A phenylalanine ring, set among leucine and methionine side chains on a helical surface, is the most distinctive feature of this site. The target was an Hpt domain-containing protein from Microbacterium; Hpt domains are known for relaying phosphate in bacterial signaling. The binder was a small helical protein. Structures and binding effects alike were computed, the latter judged from modelled interfaces, and nothing was measured.

Target sequence: MSSSVISESEPHLTVDPQRLERLCADLDGDTEAVTGFISAFVRMWPARLDRVRGAVHRNDVEAILDSALSIRSSSGMIGAAQLGAVAVDVERCGRRGDVTGAHALIPRLSTAGSATVTVLSEMLVAGRY

Starting binder sequence: MSLEEEIRRAEAILRILRRGNAGLVQAIEEVIDIIDEKPNGEASEALYALERAHEKTWELYVRVRRRLRRLRRRAA

Computed backbone of the complex, before any changes:
């Protein structure tokens, strides 16, 4: 009987509320600034996704890396861990020139991004910030 | 440079960055509206440049904000 090691993937939070609370505290409770950043993230997401898609379509390894790094950075700032994890995977593809791997990740990136935008949009409507 | 002077400089930088960040968000939203009405490559390039600027100035704003909190704790 072979013992299989089950690698349990920790579920990533769509948006980590503790990270957002820390961001708000770092800004001395400036909810307008936080709201502005969240709103910009929501508004920019379609263009960010399209940028990755375009880079993959053109086989542009450097653009794949650059666009993935941008998504990773902004996701980290708002605590979008699920989206950030996918962005890391796309970044790795860019670093190794693996355009086929990056292409295969686009559905995951789109799904994680849409989930993030949904959560953030709900926060904006609720006036949480 | 004295601790008090460091605090005043950090506060001044934060005021500038907060105003700049607000302006970048507004510009981003306006350019997105332009693209939504009529896609064009020049507006798309401008949007990318604005996004990069906003990311960097936001990162700097958060870093200086954190530094200011540390300085204030030292002064307390």
């Amino acid at each position: 009987m072979s013992s299989s090691v089950i690698s349990e993937s920790e579920p990533h939070l769509t948006v980590d509320p503790q990270r957002l609370e820390r961001l708000c505290a770092d800004l001395d409770g400036d909810t307008e600034a936080v709201t502005g950043f969240i709103s910009a993230f929501v508004r920019m997401w379609p263009a960010r996704l399209d940028r990755v898609r375009g880079a993959v379509h053109r086989n542009d390894v450097e653009a794949i890396l650059d666009s993935a790094l941008s998504i990773r950075s902004s996701s980290g700032m708002i605590g979008a861990a699920q989206l950030g994890a996918v962005a890391v995977d796309v970044e790795r593809c860019g670093r190794r020139g693996d355009v086929t791997g990056a292409h295969a990740l686009i559905p995951r990136l789109s799904t994680a991004g849409s989930a993030t935008v949904t959560v953030l949009s709900e926060m904006l409507v609720a006036g949480r910030y | 440079m004295s601790l008090e002077e460091e605090i005043r400089r950090a506060e001044a930088i934060l005021r500038i960055l907060r105003r700049g960040n607000a302006g970048l968000v507004q510009a981003i939203e306006e350019v997105i509206d332009i693209i939504d009405e009529k896609p064009n490559g020049e507006a798309s390039e401008a949007l990318y440049a604005l996004e990069r600027a906003h990311e960097k100035t936001w990162e700097l704003y958060v870093r200086v904000r954190r530094r200011l909190r540390r300085l204030r704790r030292r002064a307390a």

The ring is the target's Phe37, with Leu23, Leu27, Ala33 and Met77 nearby. Acids (Asp26, Asp28, Asp30, Glu32) lie toward one side of this greasy patch, and arginines (Arg43, Arg48, Arg51) toward the other. The starting binder laid two helices here. Its Trp58 covered the patch, its Arg18, Arg65, Arg66 and Arg69 faced the acids, and its Asp33, Glu51 and Glu55 faced the arginines.

The first design carried three mutations: Arg18 to Asn, Glu51 to Arg and Arg69 to Tyr. On helix 1, Arg18 had paired with the target's Asp30 and Glu32. On helix 2, Glu51 had met Met44, Arg48 and Arg51, while Arg69 had bridged to Asp26 and hydrogen-bonded to the backbone of Ala25. The design was predicted to diminish binding severely, and the starting binder stayed the running best. The model could not place the new side chains reliably. A likely factor was charge, since Arg51 would bring a positive group toward the target's arginines.

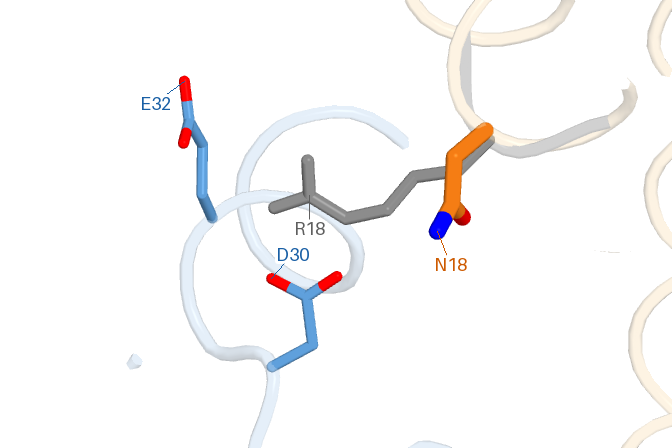
Binder mutation Arg18 to Asn, laid onto the earlier design's pose, with the target's Asp30 and Glu32. Throughout, dashed lines are the polar contacts of just the one model drawn; only those that persist from model to model count as bonds in the text.

The next design combined Arg52 to Lys, Glu55 to Asn and Arg65 to His, all on helix 2. Arg52 had only skimmed the target's Ser70. Glu55 had bridged to Arg48 and touched Ser70, and Arg65 had packed on Leu27 and bridged to Asp28. Predicted affinity was far higher, and this became the running best. Lys52 now bridged to the target's Asp66, Asn55 hydrogen-bonded to Arg48 and packed on Met77, and His65 rested on Leu27 and Asp28. The new charge pair at Lys52 may have helped, but the three mutations were not separated.

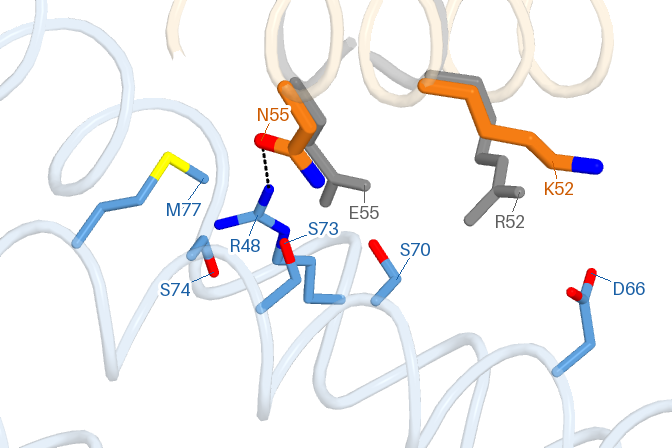
Binder mutations Glu55 to Asn and Arg52 to Lys, with the target's Arg48, Asp66, Ser70, Ser73, Ser74 and Met77.

Glu29 to Met, Ser44 to Ala and Tyr48 to Arg came together. Glu29 had sat loosely near the target's Ser39 and Arg43, the backbone at Ser44 had hydrogen-bonded to Arg51, and Tyr48 had packed on Arg51 and hydrogen-bonded to Asp66. Predicted binding was essentially unchanged, so the running best was kept. Met29 packed on Ser39 and Arg43, Ala44 touched nothing lasting, and Arg48 lay against the target's like-charged Arg51. Contacts gained elsewhere, such as a bridge from the binder's Asp36 to Arg43, may have offset the losses.

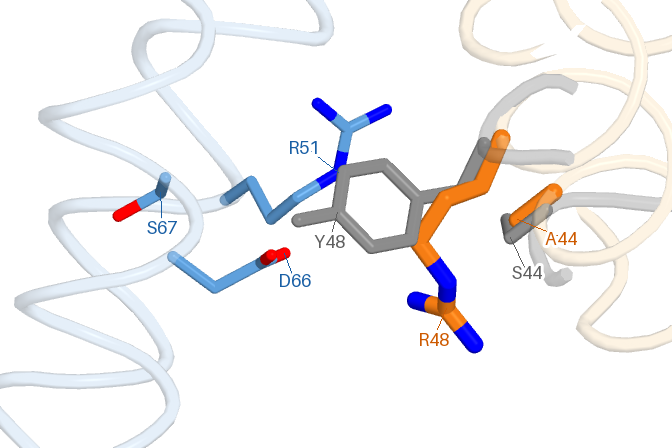
Binder mutations Tyr48 to Arg and Ser44 to Ala, with the target's Arg51, Asp66 and Ser67.

Val25 to Ala, Glu51 to Phe and Arg66 to Lys were tried on the running best. Val25 had packed on the target's Ala40. Glu51 had bridged to Arg48, hydrogen-bonded to Ser70 and touched Met44, and Arg66 had bridged to Asp26. The design was a far poorer predicted binder and was dropped. Lys66 kept its bridge and Phe51 packed on Met44, Ala47 and Arg48, but Ala25 reached nothing. The likeliest cost was the acid lost beside Arg48, though the shortened Val25 may have contributed.

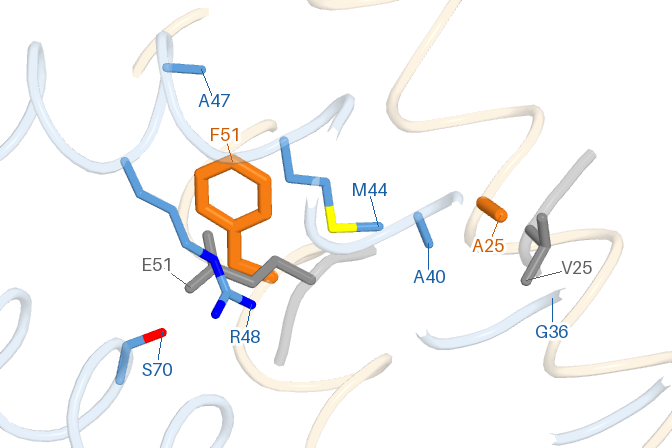
Binder mutations Glu51 to Phe and Val25 to Ala, with the target's Gly36, Ala40, Met44, Ala47, Arg48 and Ser70.

A single mutation, Arg18 to Ile, tested the residue that bridged to the target's Asp30 and Glu32. It was predicted to destabilize the complex strongly, and the running best stood. Ile18 made no lasting contact, and the binder's Tyr61 also lost its hydrogen bond to Asp30. An uncharged side chain probably could not satisfy this acidic corner.

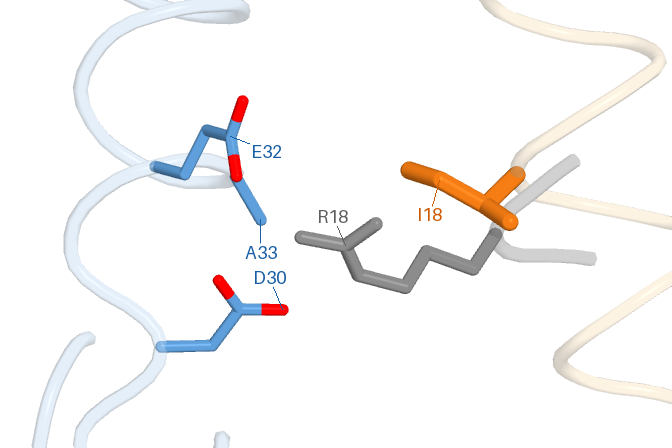
Binder mutation Arg18 to Ile, with the target's Asp30, Glu32 and Ala33.

Tyr48 to Glu, Trp58 to Tyr and Arg69 to Leu altered three helix 2 positions. Tyr48 had contacted the target's Arg51 and Asp66, Trp58 had covered Leu23, Leu27, Ala33, Phe37 and Met77, and Arg69 had bridged to Asp26. Predicted affinity was far lower, leaving the running best in place. The modelled arrangement was too uncertain to read new contacts, so the cause could not be assigned to any one mutation.

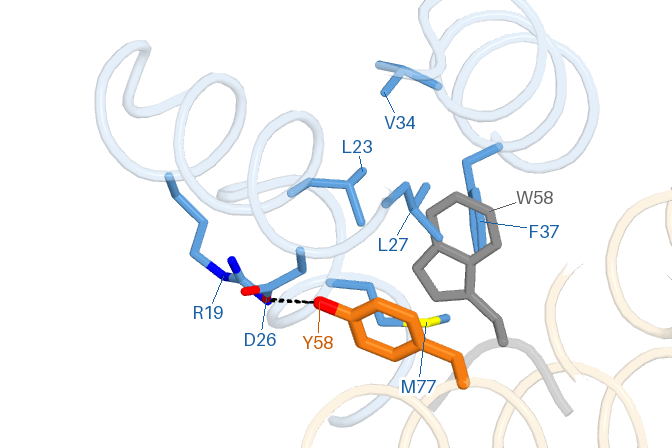
Binder mutation Trp58 to Tyr, with the target's Arg19, Leu23, Asp26, Leu27, Val34, Phe37 and Met77.

Tyr61 to Phe, Arg66 to Glu and Arg69 to Gln fell along the end of helix 2. Tyr61 had packed on the target's Leu27 and hydrogen-bonded to Asp30, while Arg66 and Arg69 had both bridged to Asp26. This was a much poorer predicted binder, and it was not carried forward. The whole binder shifted: Phe61 moved onto Phe37 and Met77, Glu66 lost contact, and Gln69 only grazed Arg22 and Asp26. Turning a positive charge negative near Asp26 probably contributed.

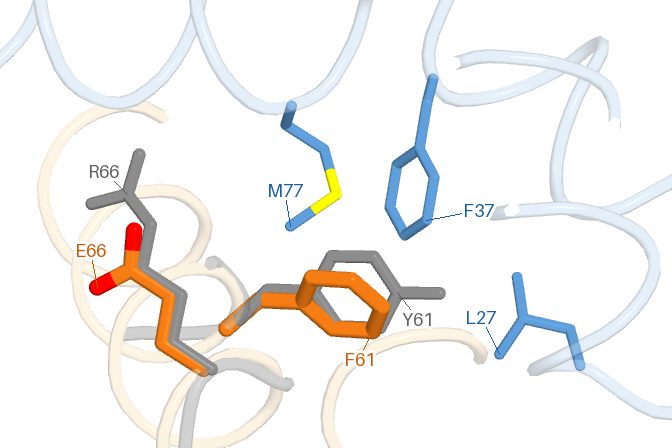
Binder mutations Tyr61 to Phe and Arg66 to Glu, the old binder laid onto the new pose, with the target's Leu27, Phe37 and Met77.

Tyr61 to Ser was then tested alone, removing the ring that had packed on the target's Leu27 and the hydroxyl bonded to Asp30. The complex was predicted to be greatly destabilized, so the running best remained. Ser61 hardly reached Leu27, and new contacts from the binder's Glu29 to Arg43 did not compensate. The small side chain was probably too short to replace the tyrosine's contacts.

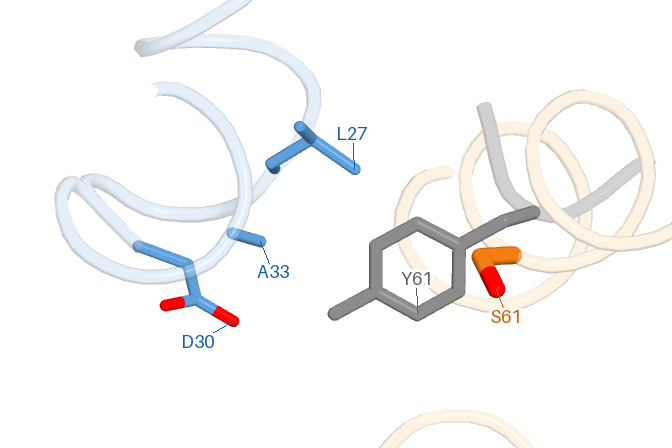
Binder mutation Tyr61 to Ser, with the target's Leu27, Asp30 and Ala33.

Ile28 to Trp, Glu29 to Pro and Asn55 to Thr formed the next design. Ile28 had packed on the target's Met44, Glu29 had lain near Ser39 and Arg43, and Asn55 had met Arg48 and Met77. Binding was predicted to diminish, and the running best was retained. Trp28 spread over Arg43, Met44 and Ala47, and Thr55 kept the hydrogen bond to Arg48 but lost Met77. The binder's Ile32 and Asp33 lost their listed contacts. Proline, which fits poorly inside a helix, may have disturbed helix 1.

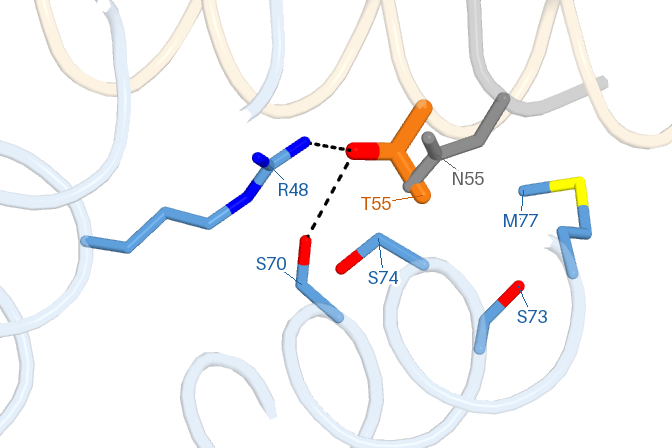
Binder mutation Asn55 to Thr, with the target's Arg48, Ser70, Ser73, Ser74 and Met77.

Arg18 to Ala, Ile32 to Met and Arg69 to His were combined. Arg18 had bridged to the target's Asp30 and Glu32, Ile32 had packed on Arg43 and Met44, and Arg69 had bridged to Asp26. Predicted affinity fell steeply, and the design was set aside. Ala18 reached nothing, Met32 kept only Arg43, and His69 merely approached Asp28. The loss of two arginine charge pairings probably outweighed anything the methionine offered.

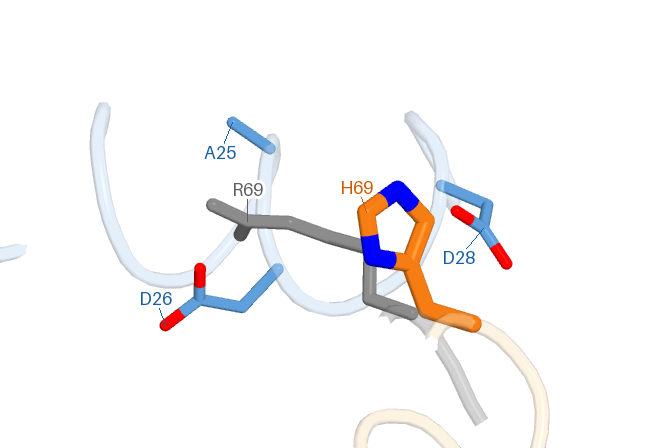
Binder mutation Arg69 to His, with the target's Ala25, Asp26 and Asp28.

Ser44 to Tyr, Asn55 to Tyr and His65 to Leu were placed on helix 2. The backbone at Ser44 had hydrogen-bonded to the target's Arg51, Asn55 had met Arg48 and Met77, and His65 had packed on Leu27 and Asp28. The design was predicted to bind far more weakly, so the running best was unchanged. No dependable new contacts emerged. Crowding from two large tyrosines was possible, but the model did not show which mutation mattered.

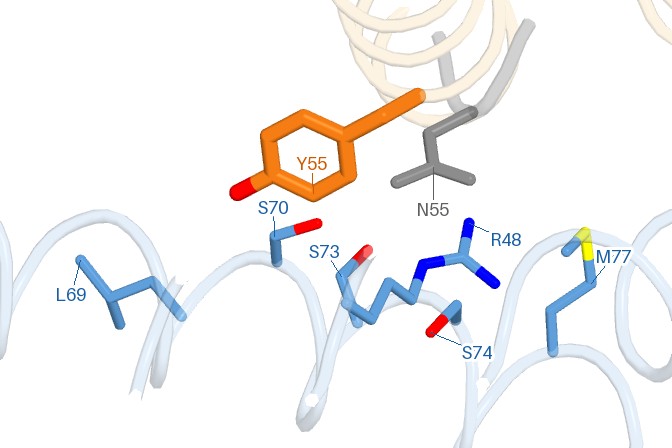
Binder mutation Asn55 to Tyr, with the target's Arg48, Leu69, Ser70, Ser73, Ser74 and Met77.

Arg69 to Ile isolated the position that had bridged to the target's Asp26. It was a poorer predicted binder, and the arginine was kept. Ile69 still packed on Asp26, but a greasy side chain could not pair with its charge, which probably explains the loss.

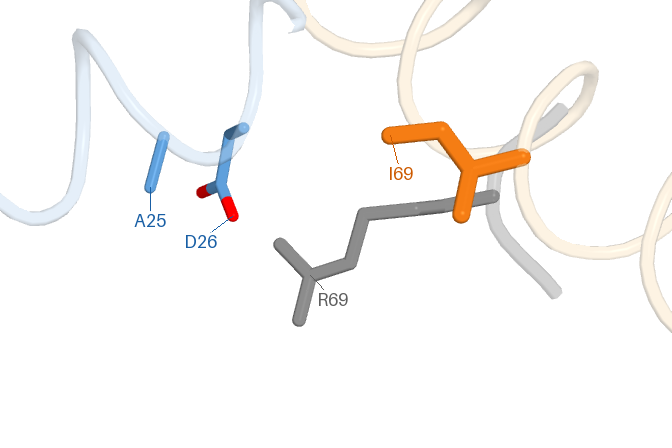
Binder mutation Arg69 to Ile, with the target's Ala25 and Asp26.

Trp58 to Phe, also alone, changed the ring over the target's Leu23, Leu27, Ala33, Phe37 and Met77. The complex was predicted to be more stable, and this design became the running best. Phe58 touched the same five residues. Elsewhere, the binder's Val25 gained Gly36 and its Val62 lost Leu23. These contacts do not fully explain the gain; the smaller ring may simply have fitted better.

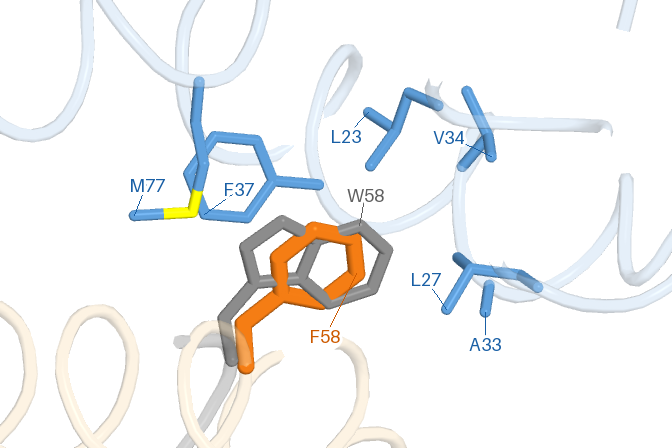
Binder mutation Trp58 to Phe, with the target's Leu23, Leu27, Ala33, Val34, Phe37 and Met77.

Ile32 to Val, Tyr48 to Glu and His54 to Leu were added together. Ile32 had packed on the target's Arg43 and Met44, Tyr48 had contacted Arg51 and Asp66, and His54 had packed on Phe37. The design was predicted to boost binding and became the running best. Val32 kept Arg43, Leu54 stayed on Phe37, and Glu48 bridged to Arg51 despite lying near the like-charged Asp66. That opposite-charge pair may have helped, although the mutations were not tested apart.

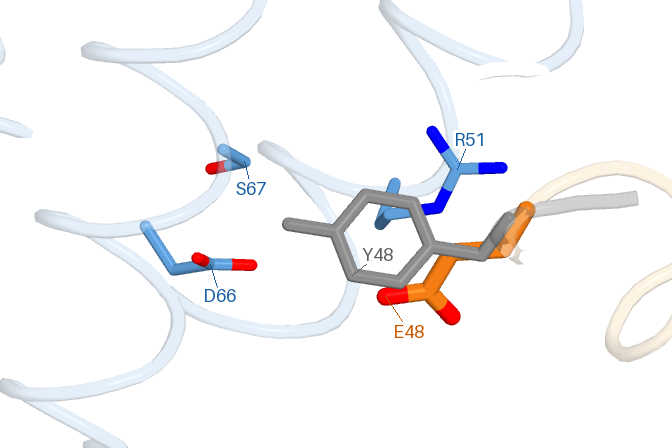
Binder mutation Tyr48 to Glu, with the target's Arg51, Asp66 and Ser67.

Arg18 to Lys was joined by Lys38 to Gly in the loop and Lys56 to Ala on helix 2. Arg18 had bridged to the target's Asp30 and Glu32; the other two had touched nothing. Predicted affinity held level, and the running best was kept. Lys18 preserved both bridges, probably because it carried the same charge, and positions 38 and 56 remained out of contact.

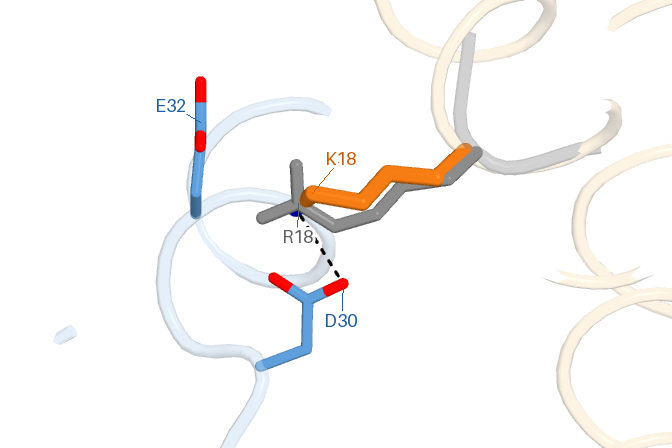
Binder mutation Arg18 to Lys, with the target's Asp30 and Glu32.

Ala22 to Lys, Leu60 to Arg and Arg69 to Lys were assembled next. Ala22 and Leu60 had made no contact, while Arg69 had bridged to the target's Asp26 and hydrogen-bonded to the backbone of Ala25 and Asp26. The design was predicted to bind about equally well, so it did not replace the running best. Lys22 bridged to Glu32, Arg60 reached nothing, and Lys69 kept the backbone hydrogen bonds but not the bridge. The new bridge at Lys22 may have balanced that loss.

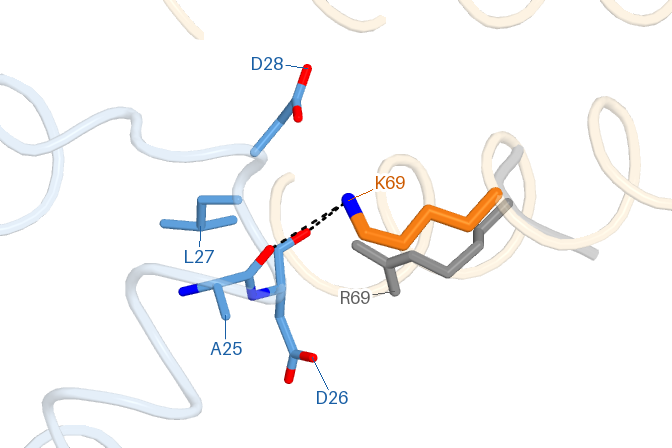
Binder mutation Arg69 to Lys, with the target's Ala25, Asp26, Leu27 and Asp28.

Asp36 to Ala removed a helix 1 acid that had bridged to the target's Arg43. No meaningful change in binding was predicted, and the running best stayed. Ala36 made no contact, and the binder's Glu29 also lost its bridge to Arg43. Asp33 still paired with that arginine, which may be why the loss was tolerated.

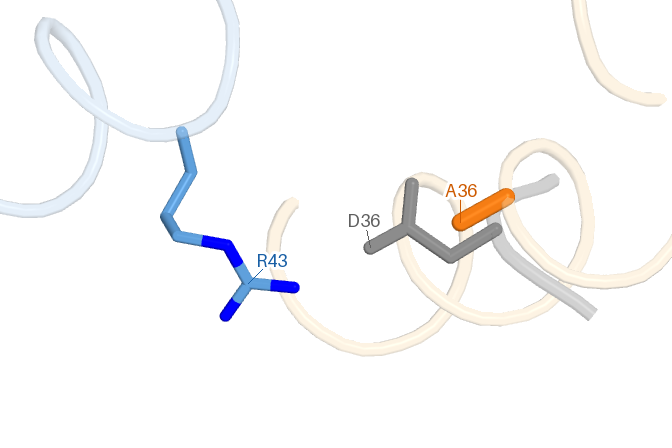
Binder mutation Asp36 to Ala, with the target's Arg43.

Ser2 to Thr, Arg18 to Lys and Arg19 to Glu were tested together. Only Arg18 had touched the target, at Asp30 and Glu32. The predicted stability of the complex was much the same, and the running best was retained. Lys18 again held both bridges, while Thr2 and Glu19 stayed clear of the target. Keeping the positive charge at position 18 probably preserved binding.

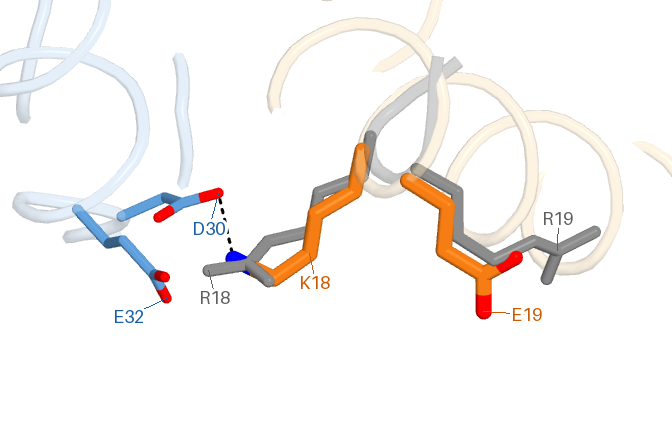
Binder mutations Arg18 to Lys and Arg19 to Glu, with the target's Asp30 and Glu32.

Arg18 to Gln, Leu54 to Val and Val62 to Ala trimmed both helices. Arg18 had bridged to the target's Asp30 and Glu32, Leu54 had packed on Phe37, and Val62 had packed on Leu27. The design was a far poorer predicted binder and was rejected. Gln18 kept only a hydrogen bond to Asp30, while Val54 and Ala62 made slight contacts at best. Lost charge and lost greasy bulk both probably counted, in unknown proportion.

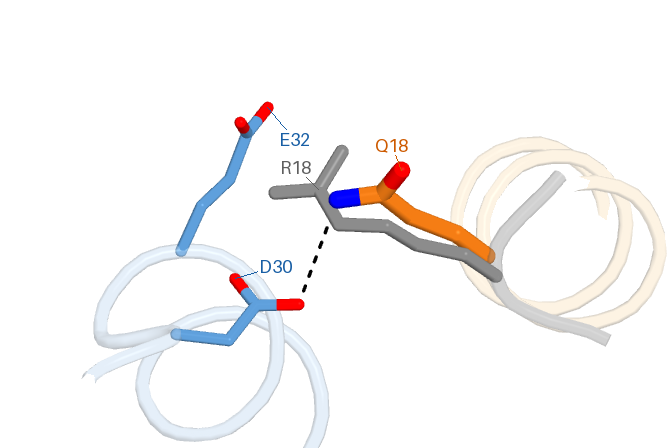
Binder mutation Arg18 to Gln, with the target's Asp30 and Glu32.

The overall best was therefore the design that brought in Val32, Glu48 and Leu54, on top of Lys52, Asn55, His65 and Phe58. It was predicted to bind far better than the starting binder.

Final binder sequence: MSLEEEIRRAEAILRILRRGNAGLVQAIEEVVDIIDEKPNGEASEALEALEKALNKTFELYVRVHRRLRRLRRRAA

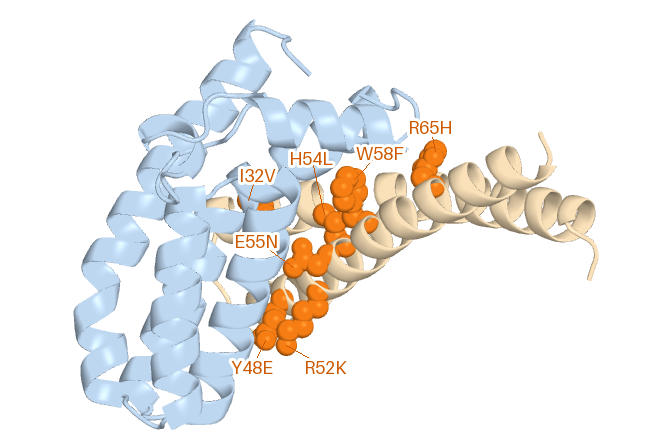
The whole final complex, target pale blue and binder pale orange, with side chains that differ from the start as orange spheres.

For this target, the predictions favored a binder that matched three zones. At the acidic edge, position 18 wanted a positive charge: lysine served as well as arginine, while isoleucine alone was costly. Position 69 also favored arginine over isoleucine; lysine held level, but only alongside other mutations. Position 66 paired with Asp26 through arginine or lysine, though its importance was never isolated.

Over the greasy center, phenylalanine was favored over tryptophan at position 58. Tyrosine at 61 was strongly favored over serine, as it combined packing on Leu27 with a hydrogen bond to Asp30. Leucine at 54 suited Phe37 within a successful combination.

Toward the arginines, glutamate at 51 appeared valuable, since both designs that replaced it fared far worse, though always with other changes. Glutamate at 48 and the trio of Lys52, Asn55 and His65 belonged to improved designs, so their separate shares remain unknown. Asp36 looked dispensable while Asp33 remained.

The predictions advise against removing the positive charge at 18 or 69, or shrinking Tyr61. They also urge caution about placing positive charge at 51 or negative charge at 66, and about proline within helix 1, where the evidence came only from combined mutations.